Designing a minibinder against a bacterial protein-tyrosine-phosphatase

The site on this bacterial protein-tyrosine-phosphatase poses a problem of mixed chemistry. Its helices display arginines, a glutamate and leucines close together, so a binder must cover greasy surface while accommodating the charges beside it.

Target sequence: MTDQPINILFLCTHNSARSILAEALLNHLGQARFKGFSAGSSPRENQQPNPMALQVLAMAGIATDGLRSKSWDVFGTADAPRMDLVITVCDNAAGEVCPFWPGQPATAHWGYPDPSEVQGTPAQQLEAFRQTLHAMRRRLELLANLPLAGLDKLRLQTRARELAATTSTEEAQ

Starting binder, 82 residues: GVDYKKIFKEFKSMSKEEKYDFLNEKSDEMIKKLKKAKDKEEKKELFKYLMVLDQMSSNPLLLEERPEYYEELPEKYDDIFQ

Predicted structure:
Amino acid sequence: MTDQPINILFLCTHNSARSILAEALLNHLGQARFKGFSAGSSPRENQQPNPMALQVLAMAGIATDGLRSKSWDVFGTADAPRMDLVITVCDNAAGEVCPFWPGQPATAHWGYPDPSEVQGTPAQQLEAFRQTLHAMRRRLELLANLPLAGLDKLRLQTRARELAATTSTEEAQ
Amino acid sequence: GVDYKKIFKEFKSMSKEEKYDFLNEKSDEMIKKLKKAKDKEEKKELFKYLMVLDQMSSNPLLLEERPEYYEELPEKYDDIFQ
């Protein structure tokens, strides 16, 4: 019986914006094949999902019930569900250090700019969240629509890495 | 087929705001079509277009520095449907 969902954990530092968006998106579009989770390496005290993240999800018709910020420690316990993929969503290109979870190595790195760090008016900040949502949706739709017939979990892990890993000049050589 | 060379040339000439609008509008169009598609060949072509859009948004420096590499992207992803 291989009809259990594929569990994907999205990690960032605070679990307030990017990883929240990714969890909600995957659960919205994953068609019972995927189950999304999120966590942070160091959530702030009393960390909650960013209100603008919740707002852009709601505007897109994506459920926000049950989204909460939490430490990745909750996924390191014996009772925690096992993750098939672990994806970091921090932005190495902007100098952000991606967290290294001791519980399980990351399968892939899908870097996104942190929309909560955008300087500007509230409208400009909200637009940054909307752009991040769109960017994440493009990649998550690709993941969710991979031709899974004949694929095993190792090939899925490889494809998830490949979706992010295009395109250094070195890789093109 | 989709003329990816023309799309890349037009995209490079766009302003930053125009690039965001193009990517968002085309991605939404492709996603809606992919959800409705029944034909395997149509799904394959929509998937490939979405993969190209994803790469255009995530690696703008490569597009600027190595545009010839982007011309090969759709064929790089053909084997996903082998």

All structures and binding outcomes here are computed, not measured. Each candidate is made from the best design so far and compared with it.

1. How do N24D and Y69F alter the way the binder recognises the target? Result: Predicted recognition is essentially unchanged, and neither is kept. On binder helix 2, N24 hydrogen-bonds to target Q131 and R138. D24 instead forms salt bridges with R130 and R138, still resting against H134, while binder Y20 gains a hydrogen bond to Q131. On helix 5, F69 reaches target A172, where tyrosine had no steady contact, but binder F81 loses target P147. The gains and losses may cancel.

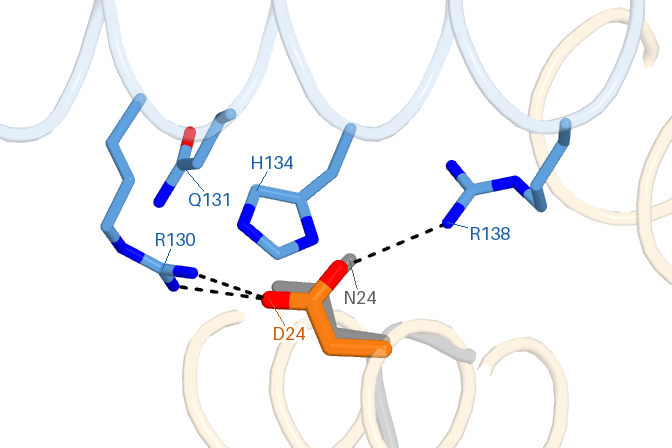
N24D near target R130, Q131, H134 and R138, with the old side chain gray, the new one orange and target residues blue. The close-ups each come from a single predicted structure, whose polar contacts are dashed; the text follows the consensus of the predictions, so the two can differ.

2. True or false: relative to the best design so far, L50Q would favor binding. Result: False; it is predicted to disfavor binding strongly, and is dropped. L50, on binder helix 3, lies against target R138 and L142. With glutamine, no reliable bound structure emerges. A polar amide is probably a poor replacement for leucine against L142 and the hydrocarbon stem of R138.

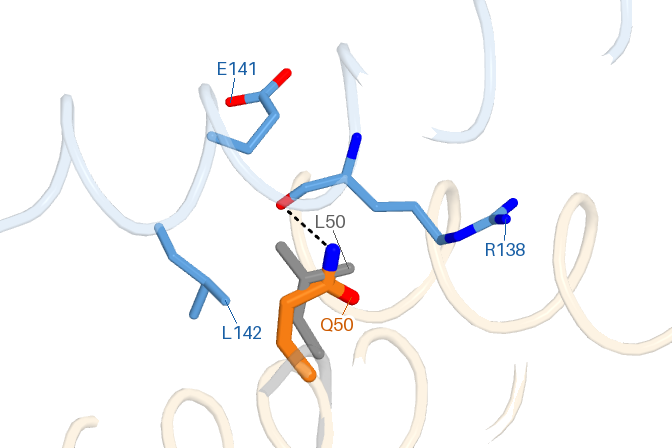
L50Q beside target R138, E141 and L142.

3. With N59D and E75K, does the binder become less sticky toward the target? Result: No, it is predicted to become stickier, and both carry forward. Binder loop residue N59 hydrogen-bonds to the backbone of target T166, whereas D59 only grazes that residue. Position 75, on helix 5, has no steady target contact before or after. The contacts do not explain the gain, and neither substitution can be credited alone.

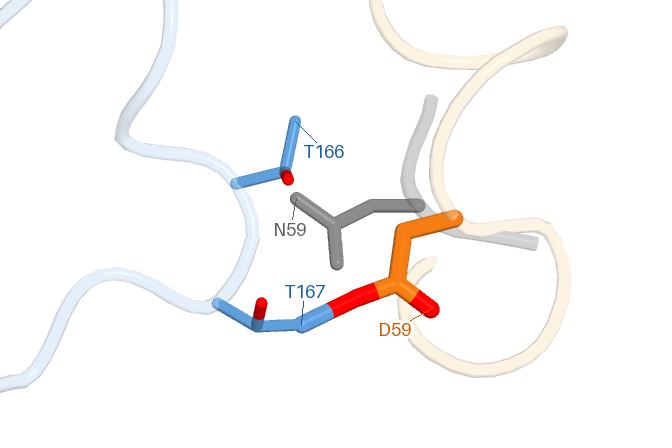
N59D beside target T166 and T167.

4. Consider F47H with L50M. Does the pair raise, lower, or preserve binding? Result: It sharply lowers predicted binding and is discarded. On binder helix 3, F47 covers target L142, N145 and L146, and L50 also meets L142. The candidate cannot be placed confidently on the target. Histidine is more polar than phenylalanine and methionine more flexible than leucine, so either could loosen this hydrophobic cluster.

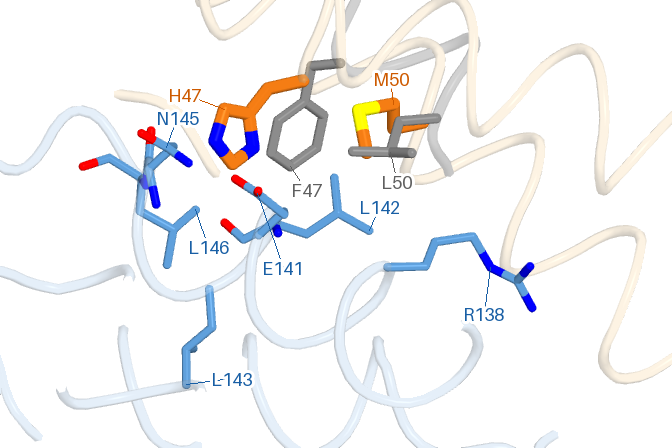
F47H and L50M near target R138, L142, N145 and L146.

5. True or false: N24S with S27Y strengthens binding. Result: False; modelled binding gets much weaker, and neither is retained. On binder helix 2, N24 hydrogen-bonds to target Q131 and R138, and S27 sits against R138. The candidate's position on the target is uncertain. Serine may be too short to replace asparagine's bonds, or tyrosine may crowd the arginine.

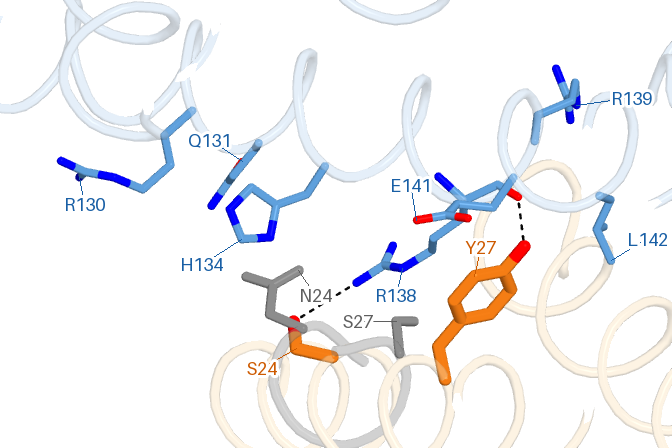
N24S and S27Y near target Q131, H134 and R138.

6. Choose one label for D54E: beneficial, detrimental, or neutral. Result: Strongly detrimental in the prediction, so aspartate stays. D54, on binder helix 3, forms a salt bridge with target R139 and also touches L142. Glutamate yields no dependable complex despite having the same charge. Its extra methylene probably misplaces the carboxylate in a space that suits the shorter acid.

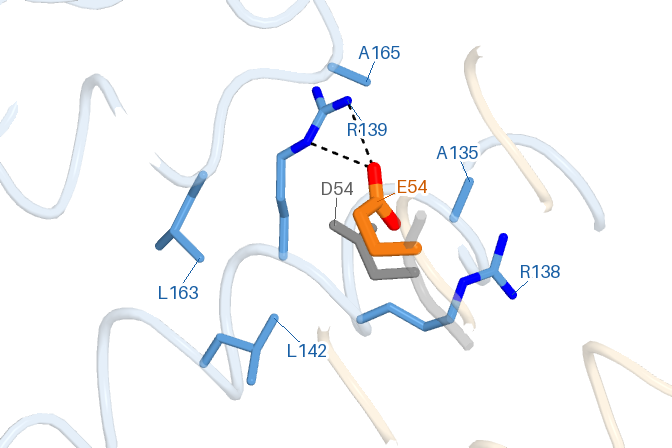
D54E among target R138, R139 and L142.

7. How do I31K and Q55K alter recognition of the target? Result: Predicted recognition worsens greatly, and both are rejected. I31, on binder helix 2, rests against target E141. Q55, on helix 3, hydrogen-bonds to the backbone of target L163 and touches T166. No trustworthy binding arrangement is found with the lysines. They may bring unwelcome positive charge toward an arginine-rich face, though their separate effects are unknown.

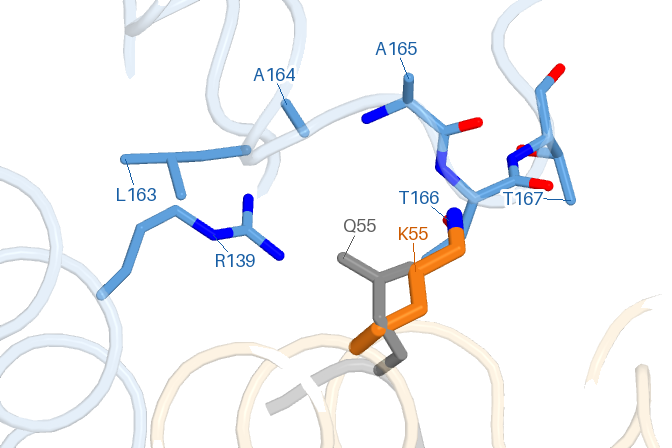
Q55K laid onto the earlier design's pose, near target R139, L163 and T166.

8. True or false: relative to the best design so far, I80V would favor binding. Result: False; binding is expected to be about the same, and isoleucine stays. In the binder's terminal loop, I80 touches target P147 and R159. The shorter valine keeps only P147, suggesting that the contact with R159 contributes little.

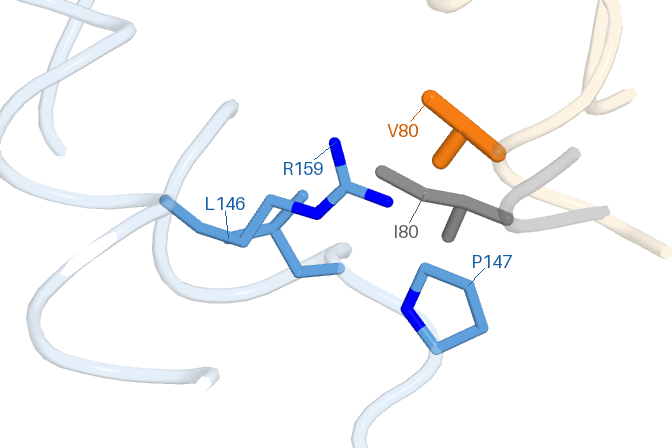
I80V near target L146, P147 and R159.

9. With S13A and M51F, does the binder become less sticky toward the target? Result: No, it is modelled as stickier, and both join the best design so far. Position 13, on binder helix 1, makes no steady target contact in either form. On helix 3, M51 touches target L142, while F51 spans L142 and L163. Binder I80 also gains target E162, and binder F81 gains R159. A ring bridging two leucines is a plausible source of the gain, but alanine could contribute by stabilising its helix.

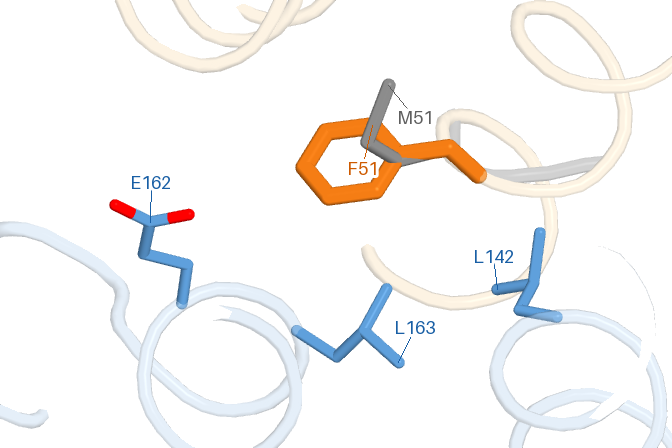
M51F beside target L142, E162 and L163.

10. Consider I31F with L50Q. Does the pair raise, lower, or preserve binding? Result: It lowers computed binding severely and is set aside. Binder I31 lies against target R137 and E141, and binder L50 against L142. The candidate has no convincing bound structure. L50Q alone already produces such a loss, so this says little about phenylalanine at position 31.

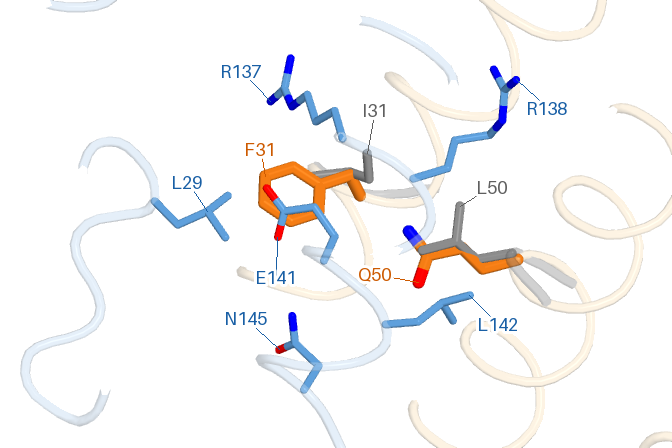
I31F and L50Q laid onto the earlier design's pose, near target R137, R138, E141 and L142.

11. True or false: I31V with L53V strengthens binding. Result: False; predicted binding gets weaker, and neither is kept. Binder V31 retains target E141 but loses isoleucine's contact with R137. On helix 3, position 53 only brushes target R138 with either side chain. Binder N24 loses its hydrogen bond to Q131, and binder I80 and F81 shift from E162 and R159 to P147. Reduced coverage may be responsible, as may valine's weaker preference for helices.

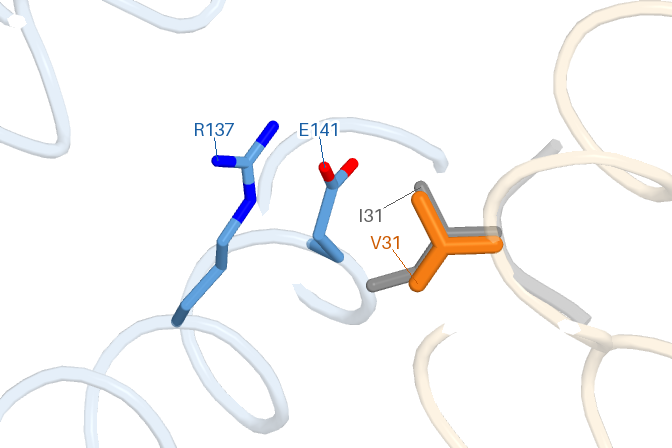
I31V beside target R137 and E141.

12. Choose one label for L46A: beneficial, detrimental, or neutral. Result: Beneficial by prediction, and it carries forward. Neither leucine nor alanine at this position on binder helix 3 contacts the target steadily. Elsewhere, binder K76 now meets target E162 and hydrogen-bonds to its backbone, while binder I80 moves from E162 to P147. Binder K35 loses its salt bridge with E141, and binder F81 loses R159. The effect appears indirect, perhaps because a smaller side chain lets the binder's helices settle differently.

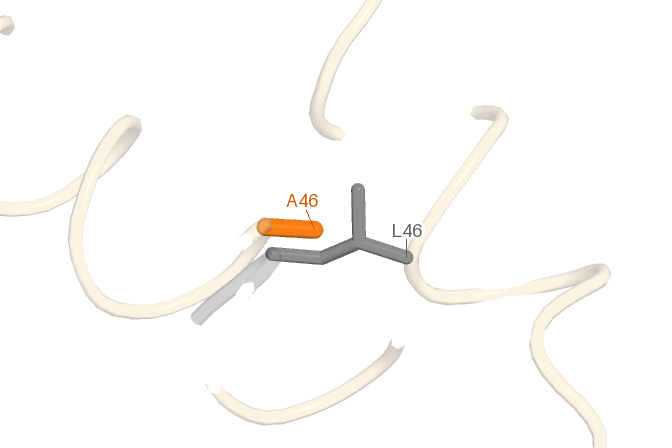
L46A, with no target residue close enough to be drawn.

13. How do S27Y and I31W alter recognition of the target? Result: Modelled recognition is far worse, and both are dropped. On binder helix 2, S27 meets target R138, and I31 meets R137 and E141. With two large rings there, the complex cannot be modelled confidently. Crowding is a likely cause. Both candidates containing S27Y fare very poorly, although neither tests it alone.

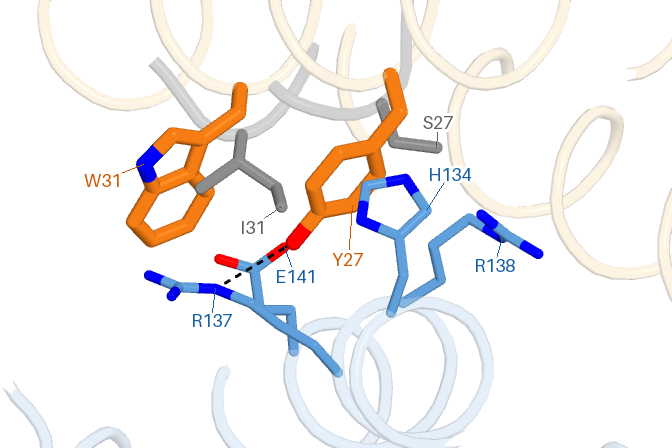
S27Y and I31W near target H134, R137, R138 and E141.

14. True or false: relative to the best design so far, L23N with F47W would favor binding. Result: False; the pair is predicted to disfavor binding and is not adopted. Position 23, on binder helix 2, scarcely reaches target R138 either way. Binder W47 keeps phenylalanine's contacts with target L142, N145 and L146, adds L163, and hydrogen-bonds to the L142 backbone. However, binder N24 loses its bond to Q131, and binder K76 leaves E162. The larger ring may shift the interface, or asparagine may destabilise helix 2.

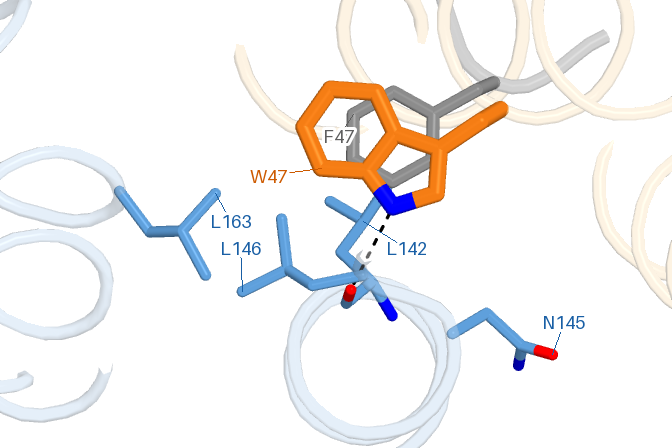
F47W among target L142, N145, L146 and L163.

15. With F51M and D59P, does the binder become less sticky toward the target? Result: No, it is predicted to be about equally sticky, and the best design so far stands. Binder M51 keeps target L142 but gives up L163. In the binder loop, P59 reaches target Y112 and P113, where D59 had no steady contact. Binder K35 regains its salt bridge with E141, while binder K76 loses E162. Proline may compensate for the missing ring, or the ring may matter less than candidate 9 suggests.

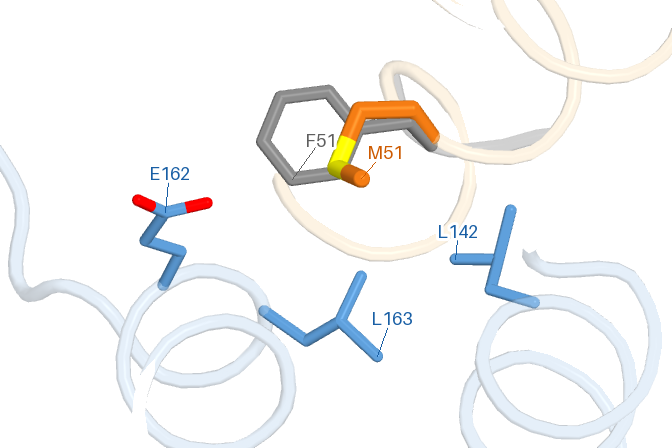
F51M beside target L142, E162 and L163.

The overall best is candidate 12, which carries S13A, L46A, M51F, N59D and E75K. Its interface is modelled with confidence, and its predicted binding is far better than that of the starting binder.

Final sequence: GVDYKKIFKEFKAMSKEEKYDFLNEKSDEMIKKLKKAKDKEEKKEAFKYLFVLDQMSSDPLLLEERPEYYEELPKKYDDIFQ

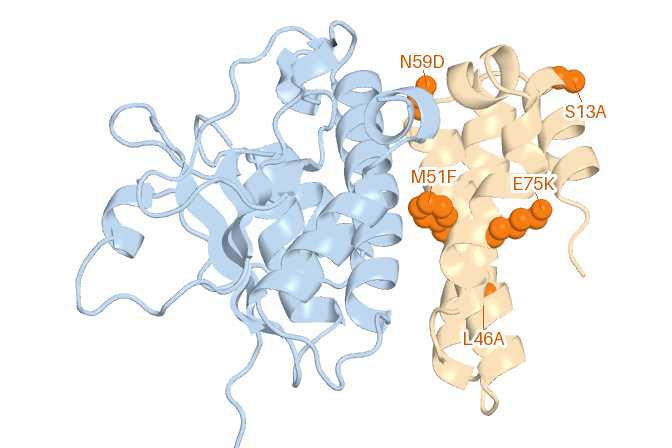
The final complex, with the target pale blue, the binder pale orange and side chains that differ from the start as orange spheres.

What does this target want from a binder? The predictions favor a hydrophobic centre over target L142, L146 and L163, with phenylalanine at binder position 47, leucine at 50, and phenylalanine or perhaps methionine at 51. Around it, they favor the short acid D54 against target R139, supported by binder S58, and small polar partners for target R138 at binder positions 24, 27 and 57. Isoleucine at binder 31 covers target R137 and E141, while binder Q55 and K76 bond to the target backbone at L163 and E162. Away from direct contact, alanine is preferred to leucine at binder 46, and at the edge, position 80 tolerates valine.

The clearest things to avoid in these predictions are glutamine at binder position 50 and the longer acid at 54. Bulky rings at 27 and 31, lysines at 31 and 55, and histidine or tryptophan at 47 also look unfavorable, though each is tested only alongside another substitution.